The target is a bleomycin resistance protein from Bacteroidota, or possibly one domain of it, and the binder is a nanobody.

Target sequence: MLSTVHPKLPSRNLKITKVFYLDKLKFQQFGDEYPDYLMLYRDNIEVHFFEFQDLSITDNYGMIYIRTNEIEKLYEEFKANGVPIHPNGPLSLKPWGMKEFSILDPDMNLLTFGENK

Starting nanobody: EVQLQASGGGLVQAGGSLRLSCAASRSLDDFYTMGWYRQAPGKQRELVASIWLNGATDYPDSVKGRFAISRDNAENTVYLQMNSLKPEDTAVYYCNTVDLGLDDFWGQGTQVTVSS

Predicted starting complex, target first:
């Protein structure tokens, strides 16, 4: 039986990634500190980062989908914190019944947030 | 600190073209976005074009199809190609960047004047 899954995303600089996720997205760090690996959580979501200093941004297909039950509140929180909303992913109701928006992190990993409506 | 140097403004006839340049003092890979804003007398500064680190672009409807933003990583420079210019495009154009810490940096403006 499988139990859980946690995304692992590339980061060119874990210090920059940590500041962005803690200060702008209000994640928290947990576990021991490792020089090339970072583990963050918020609510029930756990996301990991591995160091990849030579990452080519145009080749980064890192993406995750996060469900929320308060998407409008989350959207306004991110905007109030100065997080740019991806121009191709503004908050909108999709034909499949999900309300969604997207952001990019410092390494252009795509985070899409969705709520079933 | 980031220094941005905007250039390429001038006087042009309606229907003409101009190309603006914005040279950055650091690698373009250090920025979320680079873009252009404009401010006409008595109006608020408005977005004209932005380009994201992943290549995505954003334009307001007023310039879509007429303006094109591009970047040259080797020269740390972003360009705004402005075609089919109208008198309504007359404004001071400002280059802007947002770094990976989400801090804004602004260049000096360059005047674009479109005569009828």
């Amino acid at each position: 039986m499988l139990s859980t899954v946690h995304p692992k995303l590339p980061s060119r600089n874990l210090k920059i990634t940590k500041v962005f996720y803690l200060d702008k997205l209000k994640f928290q760090q947990f576990g021991d500190e490792y020089p090339d690996y970072l583990m963050l959580y918020r609510d029930n979501i756990e996301v990991h980062f591995f160091e990849f200093q030579d990452l080519s941004i145009t080749d980064n297909y890192g993406m995750i989908y996060i469900r929320t039950n308060e998407i409008e509140k989350l959207y306004e929180e991110f905007k109030a914190n100065g997080v740019p909303i991806h121009p191709n992913g503004p908050l909108s109701l999709k034909p499949w019944g999900m309300k969604e928006f997207s952001i990019l992190d410092p390494d252009m990993n795509l985070l899409t947030f969705g709520e079933n409506k | 600190e980031v220094q941005l140097q905007a250039s390429g403004g001038g006087l042009v006839q309606a229907g003409g073209s101009l190309r603006l340049s914005c040279a950055a003092s650091r690698s373009l890979d250090d920025f979320y976005t680079m873009g252009w804003y404009r401010q006409a007398p008595g109006k608020q500064r408005e977005l004209v074009a932005s380009i994201w680190l992943n290549g995505a672009t954003d334009y307001p409807d007023s310039v879509k199809g007429r303006f094109a933003i591009s970047r040259d990583n080797a020269e740390n420079t972003v360009y705004l190609q402005m075609n089919s210019l109208k008198p309504e495009d007359t404004a001071v154009y400002y280059c802007n960047t947002v770094d990976l810490g989400l801090d804004d940096f602004w260049g000096q403006g360059t005047q674009v004047t479109v005569s009828s």

The site is a largely nonpolar surface that includes helical Ile16, Phe20 and Ile57, strand residues Leu104 and Met108, and loop prolines 84, 87 and 106. All three of the nanobody's CDR loops touch it. Numbering is sequential along each chain, with no antibody scheme applied. Every structure and outcome here is a computational prediction, and none comes from an assay.

## Round 1: G101Y

With G101Y, in CDR3, predicted binding improves on the starting design. Gly101 only grazes the target's Lys24, whereas tyrosine lies against Ile16 and Val19. Covering these nonpolar helix residues probably explains the gain, although the binder's Tyr32 loses touch with the target's Pro106. This variant becomes the incumbent, the best design so far.

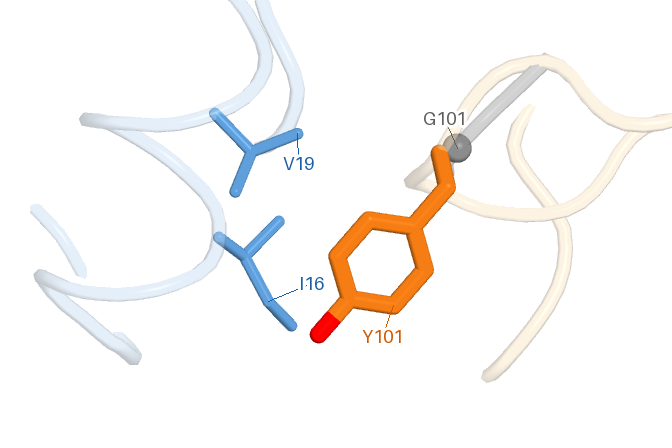
G101Y beside the target's Ile16 and Val19, with the old side chain gray, the new one orange and target residues blue. Each close-up shows one of several predicted models, with close polar atoms joined by dashes; a bond that most other predictions lack is treated as absent in the text.

## Round 2: Y32N/T57R

Modeled next is Y32N/T57R, which appears to impair binding severely. In the incumbent, CDR1's Tyr32 rests on the target's Pro84, Leu104 and Met108 and hydrogen-bonds to the Leu104 backbone, while CDR2's Thr57 just brushes Pro87. The variant cannot be placed reliably and is dropped. Losing the ring is the likelier cause, but the arginine may contribute.

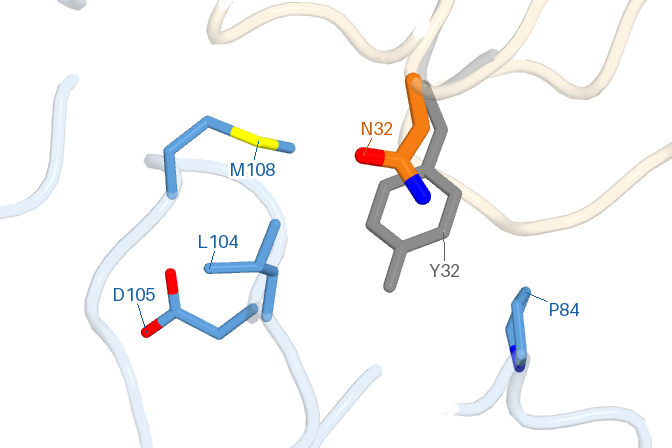
Y32N, laid onto the incumbent's pose, with the target's Pro84, Leu104, Asp105 and Met108.

## Round 3: W52F/Y101L

The computed verdict on W52F/Y101L is improved binding. In CDR2, phenylalanine keeps tryptophan's contacts with the target's Pro84, Pro87 and Leu104 but gives up Ile85 and His86. Leu101 covers Ile16 and Val19 as tyrosine did. Smaller hydrophobic groups may fit more comfortably, though the contacts show no obvious gain and neither change can be credited alone. Both are carried forward.

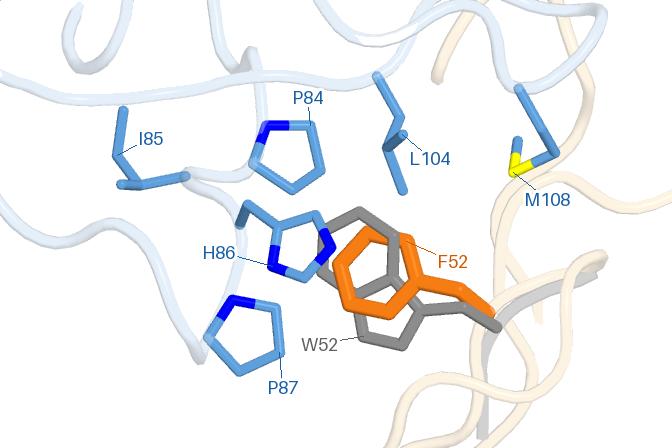
W52F among the target's Pro84, Ile85, His86, Pro87, Leu104 and Met108.

## Round 4: D58E/L100Q

Introduced into the incumbent, D58E/L100Q produces essentially no change in predicted binding. Glu58, in CDR2, meets the target's Pro87 as aspartate did. In CDR3, Gln100 retains leucine's contact with Pro106 but loses Ile16, suggesting that this second contact is dispensable. The incumbent stays.

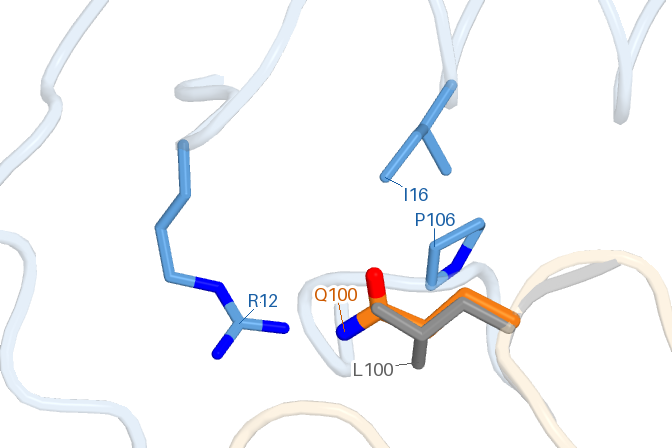
L100Q near the target's Arg12, Ile16 and Pro106.

## Round 5: L102D

With L102D, predicted binding weakens sharply. CDR3's Leu102 nestles against the target's Phe20, Lys24, Val83 and Pro84, and the aspartate variant has no dependable pose. Even with a lysine nearby, stripping water from a charge in this mostly nonpolar setting is probably too costly. Leucine is retained.

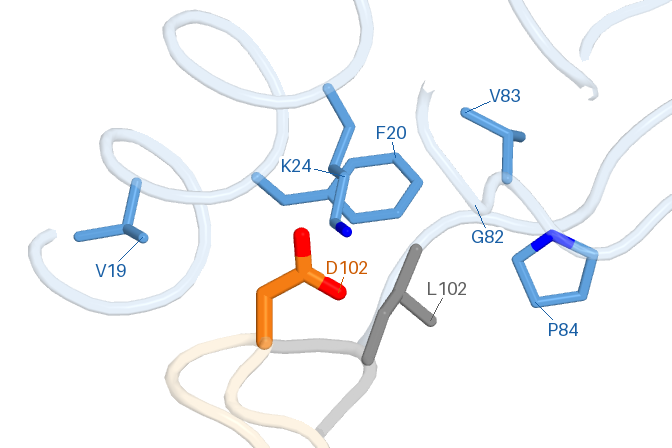
L102D with the target's Val19, Phe20, Lys24, Gly82, Val83 and Pro84.

## Round 6: N54K

In the model, N54K appears to impair binding badly. CDR2's Asn54 touches the target's Met108; lysine keeps that contact, reaches Ile57 and hydrogen-bonds to the Asn60 backbone. These added contacts do not explain the loss, though a long, charged side chain may be awkward beside isoleucine and methionine. The change is discarded.

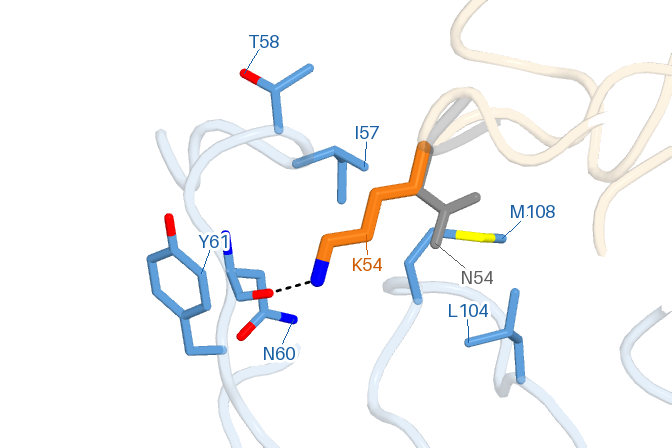
N54K with the target's Ile57, Thr58, Asn60, Tyr61, Leu104 and Met108.

## Round 7: L102R

The predicted verdict on L102R is greatly reduced binding. Leucine's fit against the target's Phe20, Lys24, Val83 and Pro84 gives way to an uncertain pose. Since both signs of charge fare poorly here, the common problem is probably the loss of a compact hydrophobic group. The incumbent stands.

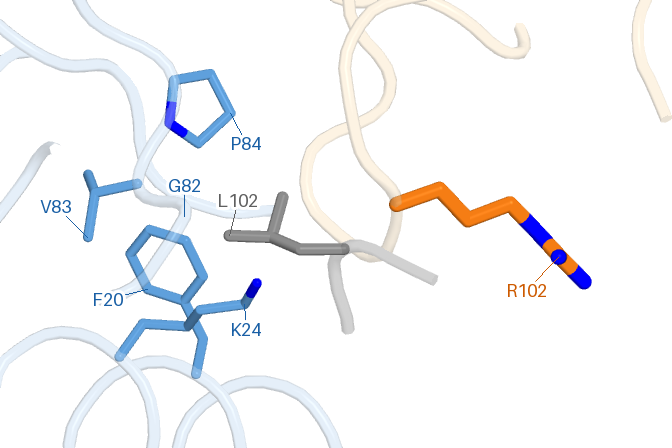
L102R beside the target's Phe20, Lys24, Gly82, Val83 and Pro84.

## Round 8: A56I

Added to the incumbent, A56I produces a gain in predicted binding. CDR2's Ala56 scarcely reaches the target's His86 and Pro87, while isoleucine sits against both rings. The larger nonpolar side chain plausibly fills a gap along this loop. It joins the incumbent.

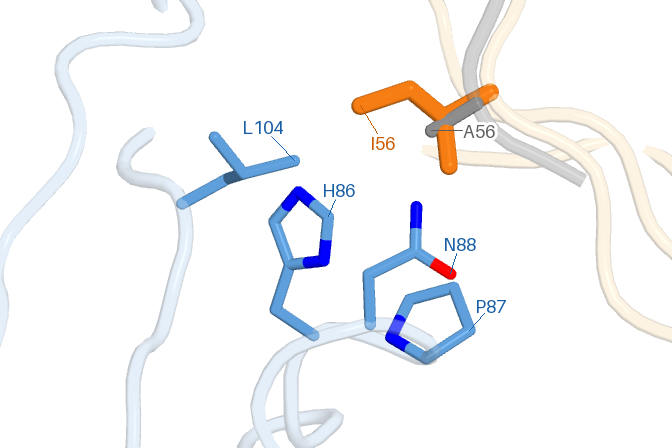
A56I with the target's His86, Pro87, Asn88 and Leu104.

## Round 9: L53I/N54H

With L53I/N54H, computed binding is far weaker. In the incumbent, CDR2's Leu53 leans on the target's Ile57 and Met108, and Asn54 shares Met108. The variant yields no trustworthy arrangement. Branching near the backbone at 53 or a ring at 54 could crowd this corner, but the two effects cannot be separated. Neither change is kept.

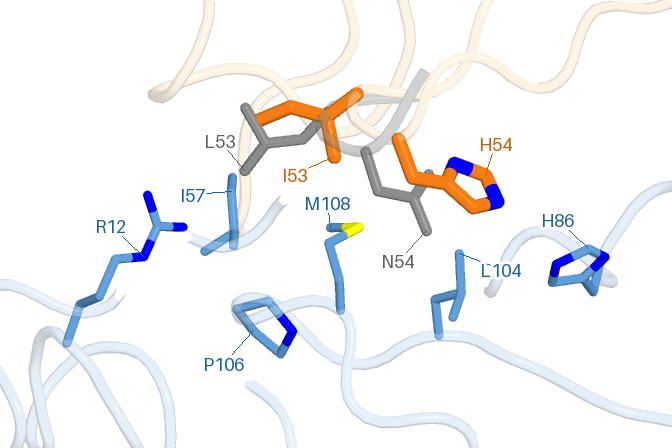
L53I/N54H with the target's Arg12, Ile57, His86, Leu104, Pro106 and Met108.

## Round 10: D29E/N54I

The modeled pair D29E/N54I appears to impair binding heavily. CDR1's Asp29 makes a backbone hydrogen bond with the target's Arg12, whereas Glu29 hardly touches it. Ile54 adds the target's Ile57 to the existing Met108 contact, as lysine did. The missing bond could be responsible, as could extra bulk at 54. The pair is set aside.

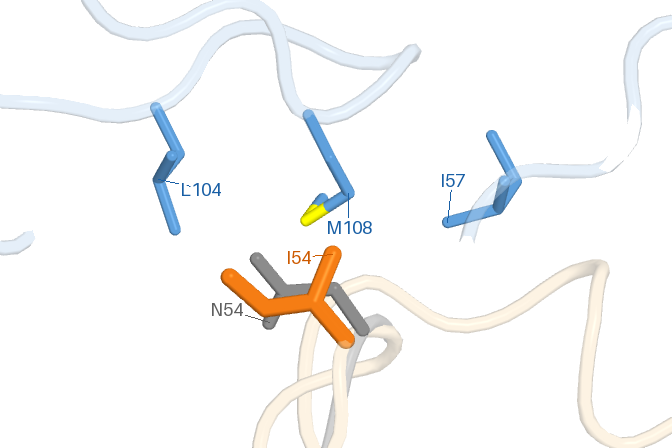
N54I against the target's Ile57, Leu104 and Met108.

## Round 11: L53S

The computed verdict on L53S is roughly unchanged binding. Leucine lies against the target's Ile57 and Met108, while serine only skims them and Thr58. The binder's Phe52 now reaches Met108, perhaps compensating. Position 53 seems to matter less than its contacts suggest, but the incumbent keeps leucine.

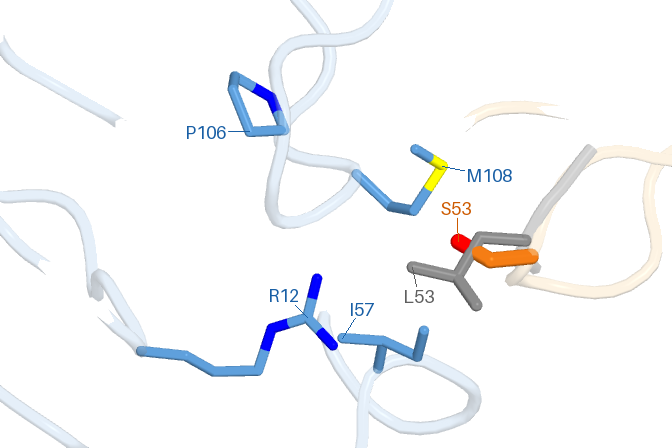
L53S near the target's Arg12, Ile57, Pro106 and Met108.

## Round 12: Y32F/L100G

Introduced together, Y32F/L100G produce a large loss in predicted binding. Phe32 keeps the target's Pro84, Leu104 and Met108 and adds Asp105 and Pro106, but without the hydroxyl, the hydrogen bond to Leu104 disappears. Gly100 surrenders leucine's packing on Ile16 and Pro106 and may loosen CDR3. Either change could account for the drop, and neither is adopted.

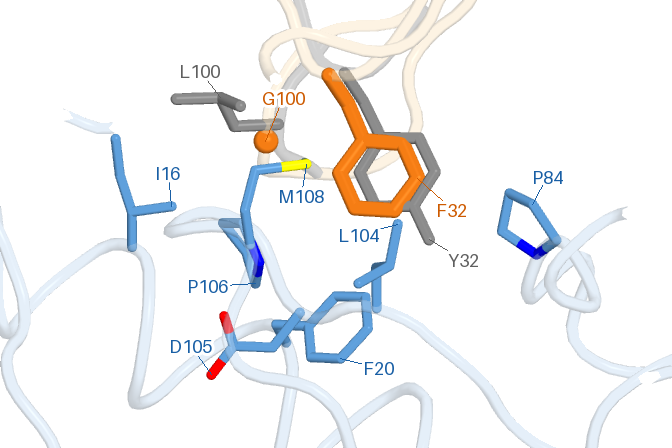
Y32F/L100G with the target's Ile16, Phe20, Pro84, Leu104, Asp105, Pro106 and Met108.

## Round 13: Y32L/I56A

With Y32L/I56A, predicted binding falls steeply. Of tyrosine's partners on the target, Leu32 retains only Pro84, and Ala56 withdraws from His86 and Pro87, undoing round 8. The binder's Thr33 picks up Pro84, but its Asp29 loses the backbone bond to Arg12. Both changes probably cost something, and the incumbent remains.

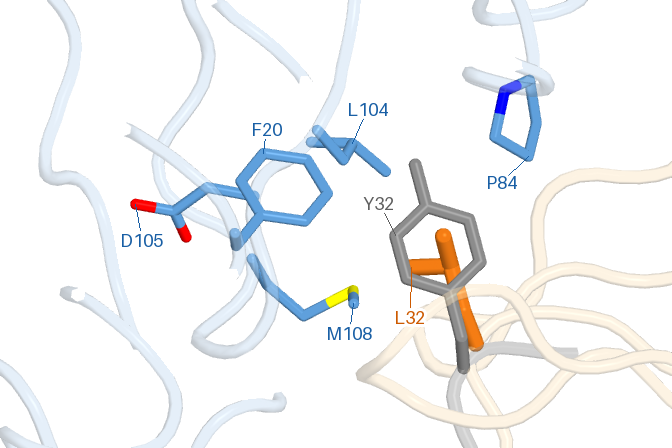
Y32L with the target's Phe20, Pro84, Leu104, Asp105 and Met108.

## Round 14: F52V

Modeled alone, F52V appears to impair binding severely. Phenylalanine spans the target's Pro84, Pro87 and Leu104; valine loses all three and meets Met108 instead. Hydrophobicity alone seems insufficient, since both aromatic residues tried here have the reach that valine lacks. Phe52 stays.

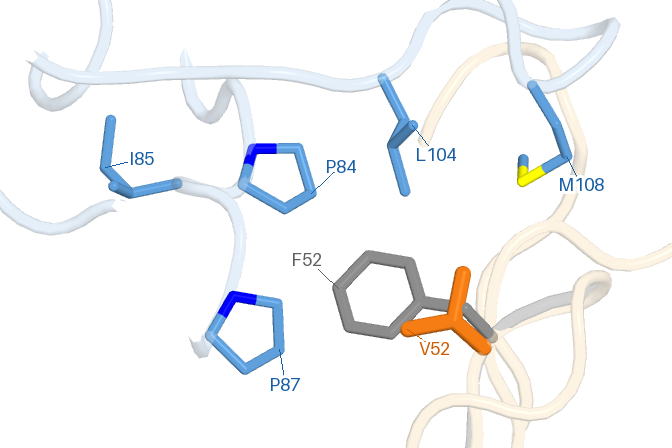
F52V with the target's Pro84, Ile85, Pro87, Leu104 and Met108.

## Round 15: D58E

The predicted verdict on D58E alone is essentially unchanged binding. Both acids rest on the target's Pro87, so the extra methylene seems to add nothing, consistent with round 4. Aspartate is kept.

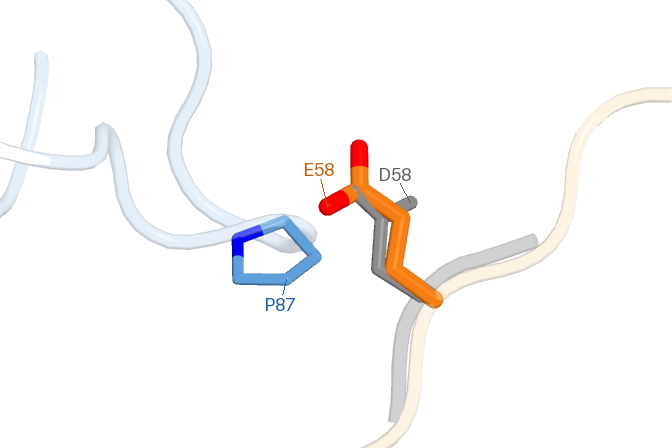
D58E beside the target's Pro87.

## Round 16: Y32I/L100K

Placed in the incumbent, Y32I/L100K produces a major loss in predicted binding, with no credible pose. Isoleucine lacks tyrosine's ring and cannot supply its hydrogen bond to the target's Leu104. Lysine puts a charge where leucine met Ile16 and Pro106. Both are plausible liabilities, and the pair is dropped.

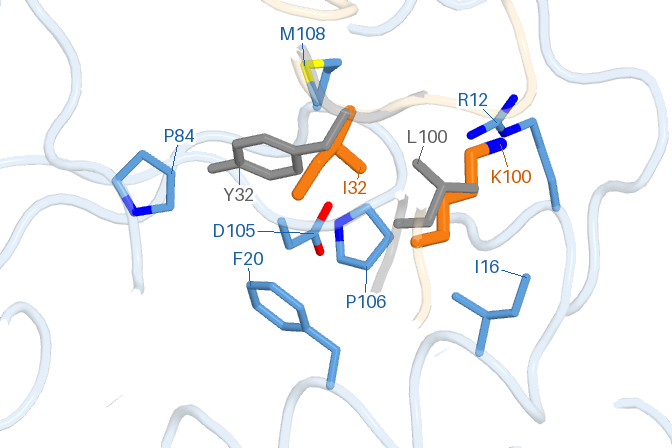
L100K/Y32I, laid onto the incumbent's pose, with the target's Arg12, Ile16, Phe20, Pro84, Asp105, Pro106 and Met108.

## The design and its target

The best design is the one from round 8, carrying W52F/A56I/G101L relative to the start. It is predicted to bind far better than the starting nanobody, and its interface is modeled with confidence.

Final nanobody: EVQLQASGGGLVQAGGSLRLSCAASRSLDDFYTMGWYRQAPGKQRELVASIFLNGITDYPDSVKGRFAISRDNAENTVYLQMNSLKPEDTAVYYCNTVDLLLDDFWGQGTQVTVSS

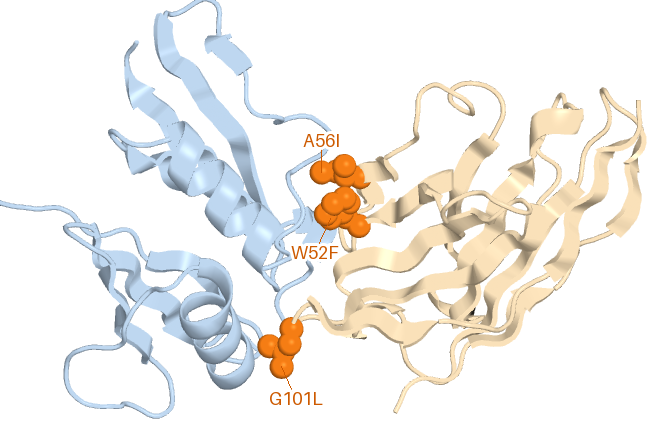
The final complex, with the target pale blue, the binder pale orange and side chains that differ from the start as orange spheres.

The predictions favor well-fitted nonpolar side chains: an aromatic at binder position 52 across the target's Pro84, Pro87 and Leu104, isoleucine at 56 against His86 and Pro87, leucine or tyrosine at 101 over Ile16 and Val19, and leucine at 102 beside Phe20 and Val83. They also favor keeping the binder's Tyr32, with its ring and its hydrogen bond to the target's Leu104 backbone, although every replacement came with a second change. Keeping Asp29 and its backbone bond to the target's Arg12 looks prudent, with the same caveat.

There is some latitude in the binder for serine at 53, glutamate at 58 and apparently glutamine at 100. The models argue against charge at 102, a side chain as short as valine at 52, and probably anything bulkier than asparagine at 54, though only lysine was tried there alone.